Researcher: The target is CysO-cysteine peptidase from Actinomycetota: MLVIRADLVEAMVAHARADHPDEACGVIAGPEGSDRPERFIAMINAERSPTFYRFDSGEQLKVWRAMDDADETPVVIYHSHTATEAYPSRTDVSYASEPYAHYVLISTRDPEQHELRSYRIVDGEVTEEPVRIVDAYENA

The starting design is a 94-residue minibinder: QKKHGVILNVELFKKPSLLEFELKTPKIKKLLIDEDGYLLIQGPGFRIKERVKKKKQTFTYTLTESKYEALKEIVETFKETLKKNGIKITLNKQ

How does it sit?

Modeller: All structures and binding effects here are computed predictions, not measurements. The binder lays a sheet across a target helix. Binder Leu32, Tyr38 and Leu40 cover a patch around target Leu61 and Trp64, while binder Lys30 hydrogen-bonds nearby. Salt bridges reach target Arg54, Arg65, Asp68, Asp69, Glu98 and Asp123, and binder Gly45 pairs its backbone with target Ala96.

Researcher: What does I33N do?

Modeller: It ranks far worse than the start. Binder Ile33, in strand 3, only grazes target Leu61, yet the mutant has no reliable pose. So slight a contact cannot explain that; perhaps isoleucine supports the binder's own fold.

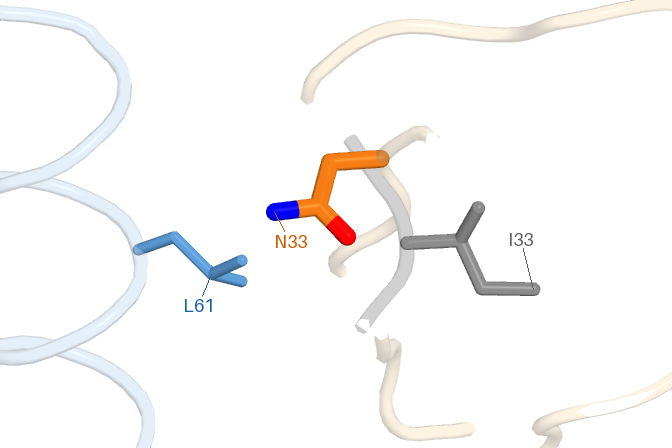
I33N beside target Leu61, with the old side chain gray, the new one orange and the target blue. The close-ups each come from a single predicted structure, whose polar contacts are dashed; some don't hold up in repeat predictions, and the text doesn't count them.

Researcher: And K30A, in the same strand?

Modeller: That is predicted to be very harmful. Binder Lys30 hydrogen-bonds to target Ser57, Gln60 and the Phe55 backbone. Alanine's methyl group can make none of those bonds, which probably explains why the binder's placement becomes uncertain.

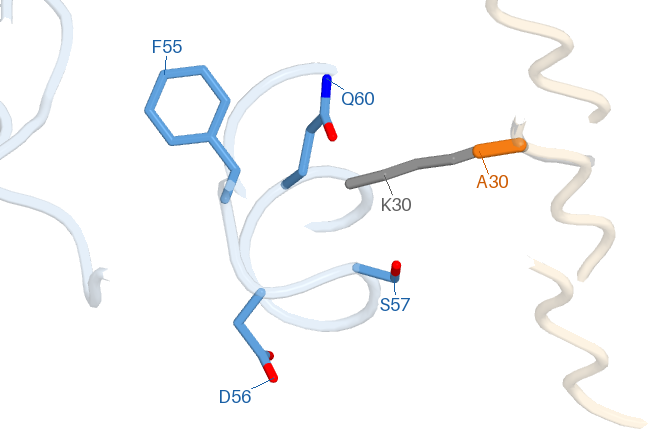
K30A with target Phe55, Asp56, Ser57 and Gln60.

Researcher: What about L40E, in strand 4?

Modeller: It is computed to be strongly unfavorable. Binder Leu40 rests against target Gln60 and Trp64, whereas glutamate yields no dependable pose. Burying a charge against that aromatic ring is likely costly.

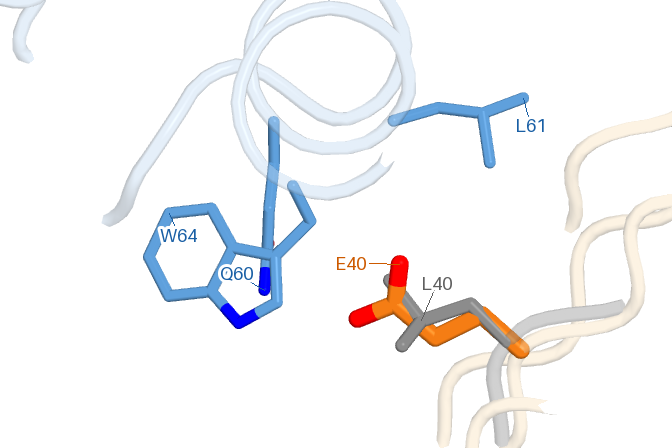
L40E overlaid on the earlier pose, with target Gln60, Leu61 and Trp64.

Researcher: How does R47T fare, in strand 5?

Modeller: It ranks far better and becomes the running best. Binder Arg47 forms a salt bridge with target Glu98. Threonine gives that up but still lies against Glu98, hydrogen-bonds to it and to target Ser97, and pairs backbones with Ser97. Binder Ile28 also gains a backbone bond to target Ser94. A short, strand-favoring side chain may let the sheet approach this target loop more closely.

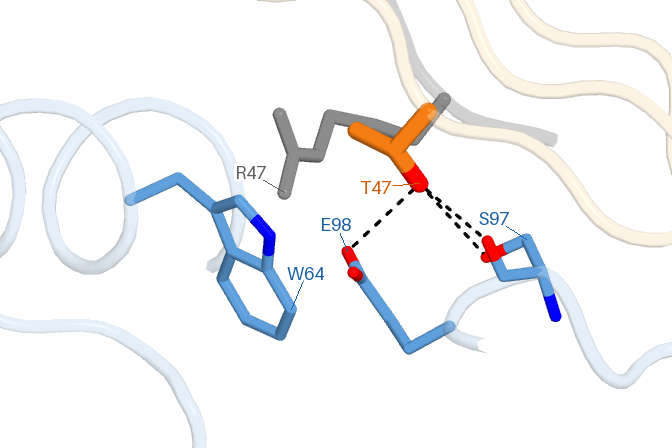
R47T with target Trp64, Ser97 and Glu98.

Researcher: With Thr47 carried forward, what does L40F do?

Modeller: It is predicted to be harmless but no improvement, so leucine stays. Both side chains contact target Gln60, Leu61 and Trp64. Taken with L40E, this suggests that nonpolar character matters more here than exact size.

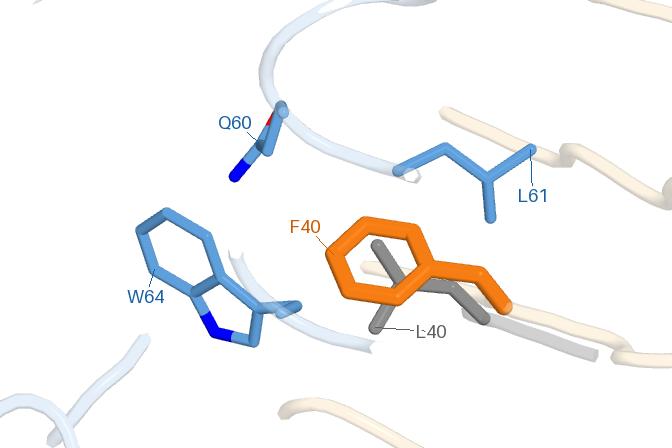
L40F with target Gln60, Leu61 and Trp64.

Researcher: What about I28H together with Y38V?

Modeller: The pair ranks far worse. In the binder's loop, histidine keeps Ile28's contact with target Tyr95 but loses Ser97 and the backbone bond to Ser94. In strand 4, valine still touches target Leu61 and Arg65 but, unlike tyrosine, falls short of Trp64 and Asp68. Either mutation, or both, could be responsible.

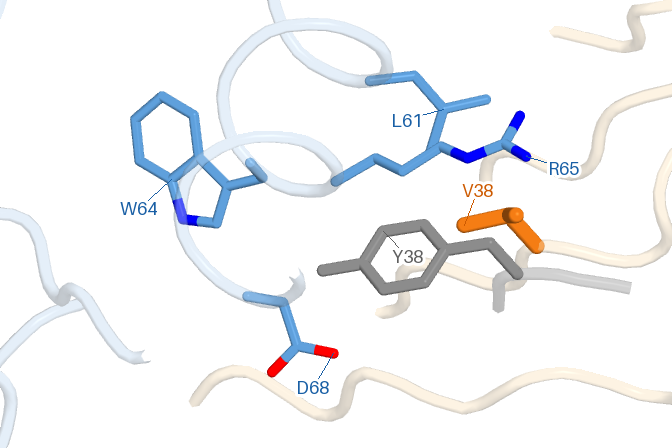
Y38V with target Leu61, Trp64, Arg65 and Asp68.

Researcher: And D36W, in a binder loop?

Modeller: The mutant ranks about level with the running best and is not kept. Tryptophan loses aspartate's salt bridge to target Arg65 but still leans on that residue. The bridge may be dispensable, or ring packing may compensate for it.

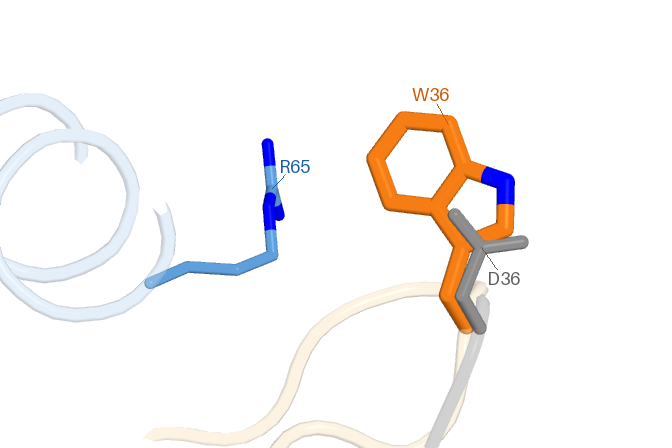
D36W beside target Arg65.

Researcher: What happens with F46Y?

Modeller: It is computed to be neutral, and phenylalanine stays. This strand 5 position bonds to target Ser97 backbone to backbone with either residue, so the added hydroxyl apparently has little to contribute.

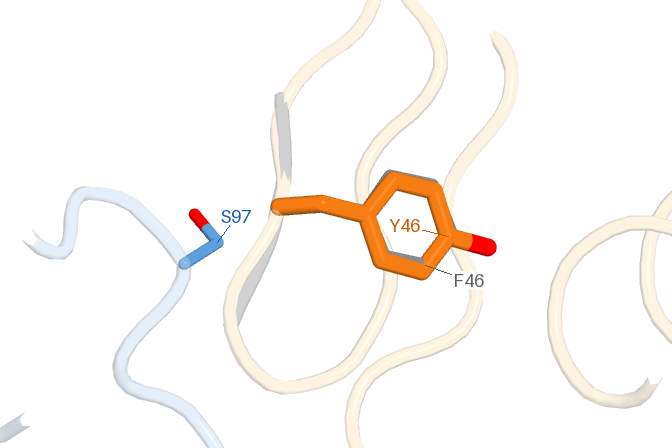
F46Y beside target Ser97.

Researcher: How about E20I, in strand 2?

Modeller: That is predicted to be helpful and joins Thr47 in the running best. Isoleucine keeps glutamate's contact with target Ser57 while dropping a hydrogen bond to the Gly58 backbone. It may suit the strand better and cost less to shield from water. Binder Lys30 regains a bond to target Ser57, though it loses others. Binder Lys24 and Thr25 gain links to target Glu47 and Tyr95, but those also appear in neutral mutants.

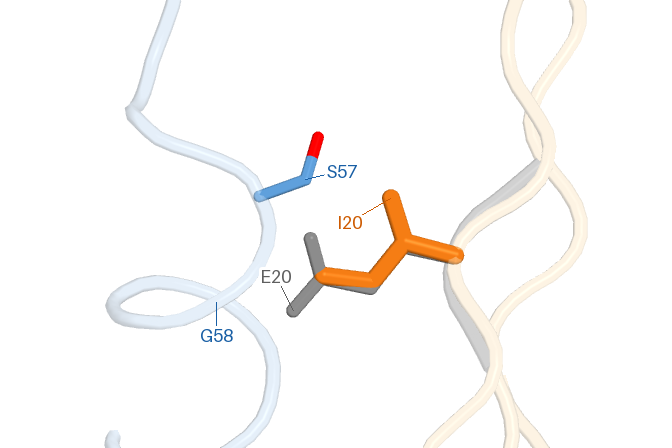
E20I with target Ser57 and Gly58.

Researcher: What does L32R do on that background?

Modeller: It is computed to be highly unfavorable. Binder Leu32, in strand 3, sits against target Ser57 and Leu61; with arginine, no convincing complex emerges. A long, charged side chain probably fits poorly against this partly nonpolar face of the helix.

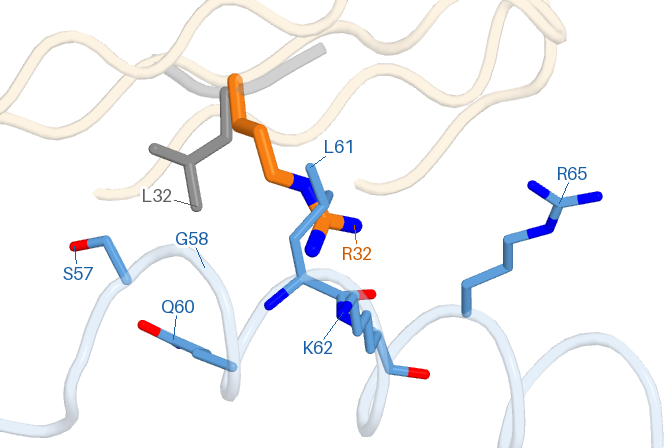
L32R overlaid on the earlier pose, with target Ser57, Gly58, Gln60, Leu61, Lys62 and Arg65.

Researcher: And G43Y, in strand 4?

Modeller: This mutant ranks far worse. Binder Gly43 only brushes target Ala96 and Ser97, and tyrosine leaves the pose in doubt. There may be no room for a ring, or the binder may need a backbone shape that glycine adopts easily.

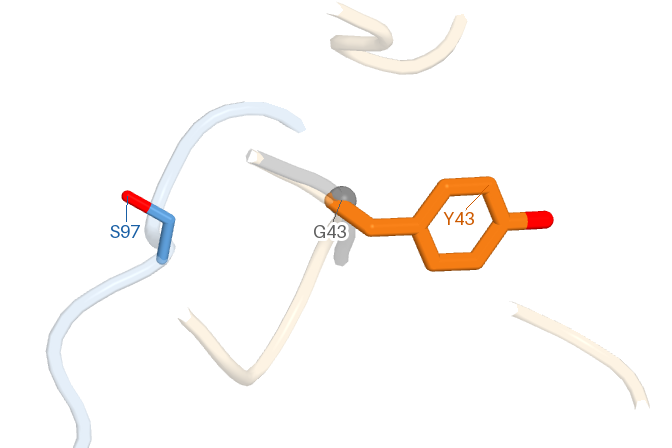
G43Y beside target Ser97.

Researcher: What about T47Y combined with R51D?

Modeller: Together they are predicted to be very harmful. Tyrosine reaches target Gln60 and Trp64 but loses threonine's hydrogen bonds to Ser97 and Glu98, including the backbone pairing. Further along strand 5, aspartate replaces binder Arg51's salt bridge to target Asp69 with two neighboring negative charges. Both changes look costly, but their effects cannot be separated.

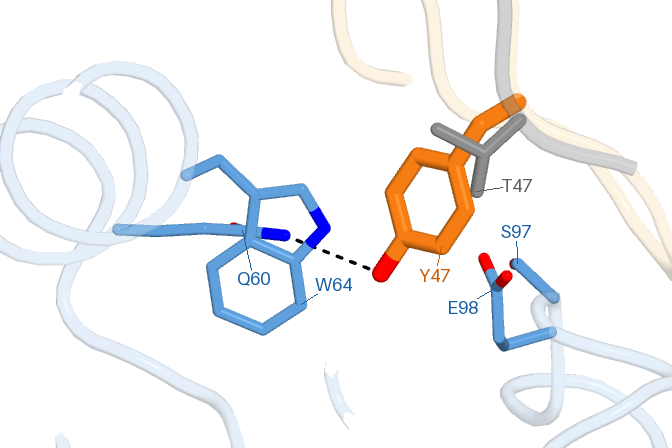
T47Y with target Gln60, Trp64, Ser97 and Glu98.

Researcher: And F21L combined with Y38F?

Modeller: That pair ranks better, and both mutations enter the running best. Binder position 21, in strand 2, has no consistent target contact with either residue. Binder Phe38 retains tyrosine's packing against target Leu61, Trp64, Arg65 and Asp68, without the hydrogen bond to the Trp64 backbone. Elsewhere, binder Gln42 gains a hydrogen bond to target Glu98, and binder Arg51 a salt bridge to target Asp68. The hydroxyl seems unnecessary, though neither mutation can take the credit alone.

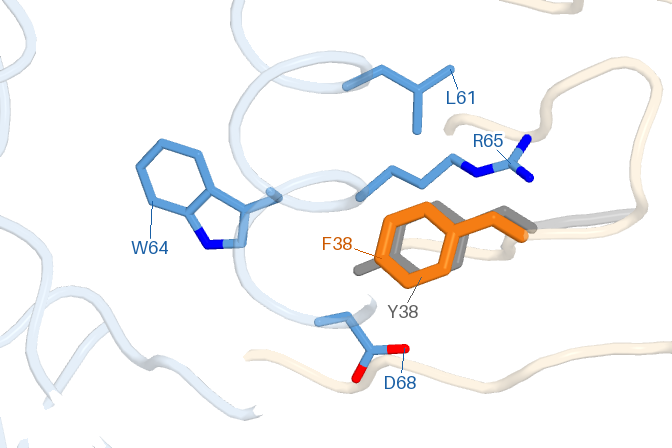
Y38F with target Leu61, Trp64, Arg65 and Asp68.

Researcher: How does D34E fare, in strand 3?

Modeller: It is computed to be unfavorable. Binder Asp34 touches target Leu61 and forms a salt bridge with Arg65. Glutamate touches both but loses the bridge, suggesting that one extra carbon puts the same charge out of position.

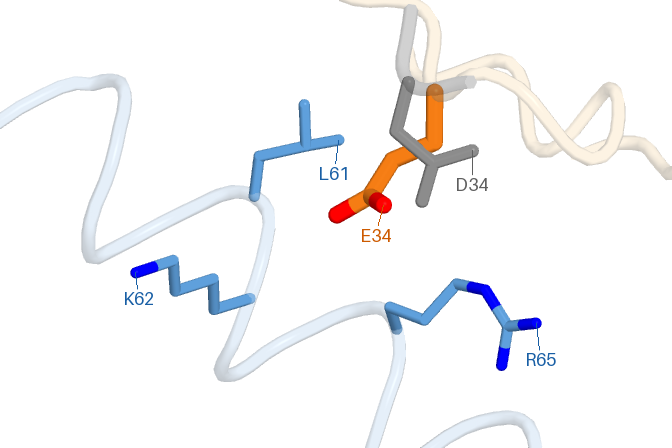
D34E with target Leu61, Lys62 and Arg65.

Researcher: What about K27R with D34T?

Modeller: The mutant ranks worse than the running best. Binder loop position 27 just skims target Ser94 and Tyr95 either way. Binder Thr34 contacts target Leu61 and Arg65 but cannot make aspartate's salt bridge. As with D34E, that loss is a plausible cause, although K27R may contribute.

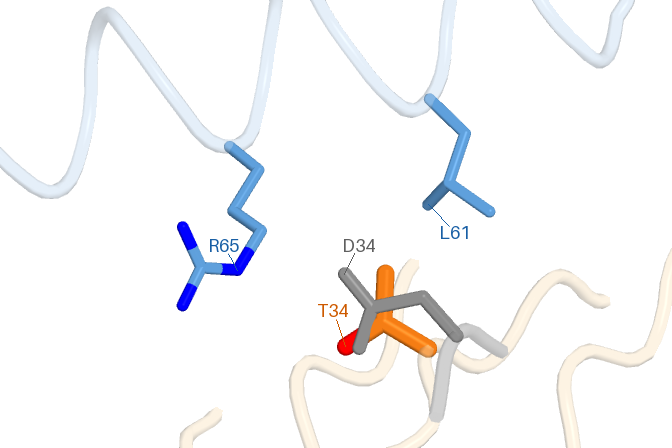
D34T with target Leu61 and Arg65.

Researcher: And F38E?

Modeller: It is predicted to be severely harmful. Binder Phe38 spans target Leu61, Trp64, Arg65 and Asp68, while the glutamate mutant cannot be placed reliably. Removing the ring and bringing a negative charge near Asp68 probably outweigh any attraction to Arg65.

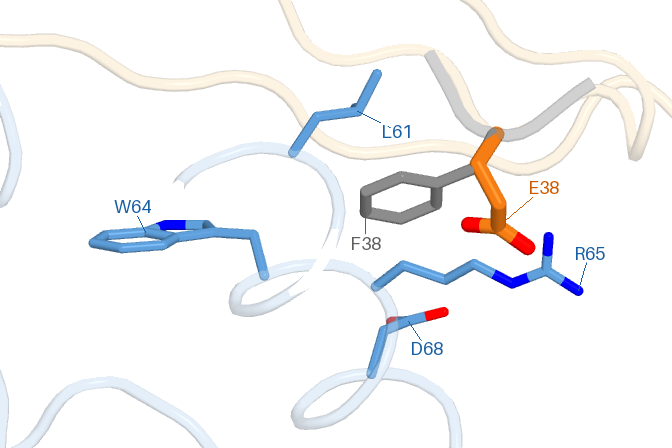
F38E overlaid on the earlier pose, with target Leu61, Trp64, Arg65 and Asp68.

Researcher: Which design is best overall?

Modeller: The one carrying E20I, F21L, Y38F and R47T ranks far better than the start and has a confidently predicted interface. Its sequence is: QKKHGVILNVELFKKPSLLILELKTPKIKKLLIDEDGFLLIQGPGFTIKERVKKKKQTFTYTLTESKYEALKEIVETFKETLKKNGIKITLNKQ

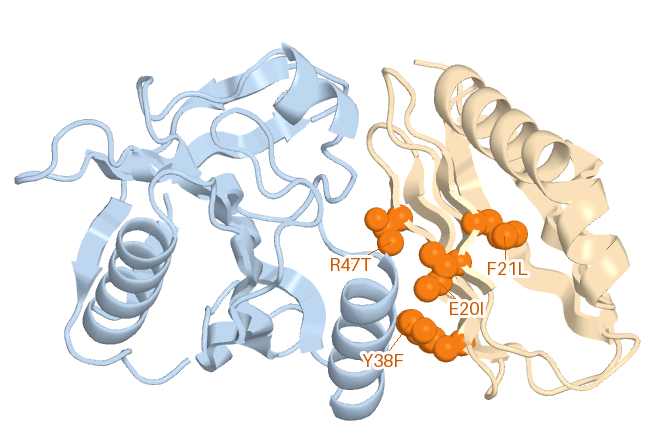
The final complex, with the target pale blue, the binder pale orange and side chains that differ from the start as orange spheres.

Researcher: So what does this target want from a binder?

Modeller: The predictions favor a nonpolar center facing target Leu61 and Trp64: leucine at binder position 32, an aromatic ring at 38, and leucine or phenylalanine at 40. Beside target Ser97 and Glu98, they favor backbone pairing and a small hydrogen-bonding threonine at binder position 47.

Around that center, they prefer binder Ile20 against target Ser57, binder Lys30 bonding to target Ser57 and Gln60, and the short acid of binder Asp34 meeting target Arg65. A positive charge at binder position 51 probably suits target Asp68 and Asp69, though that evidence comes from a double mutant. Binder positions 36 and 46 show some tolerance.

The predictions argue against charges at binder positions 32, 38 and 40, trimming Lys30 to alanine, or lengthening Asp34. They also disfavor a polar replacement for Ile33 and bulk at Gly43, even though those binder residues scarcely meet the target.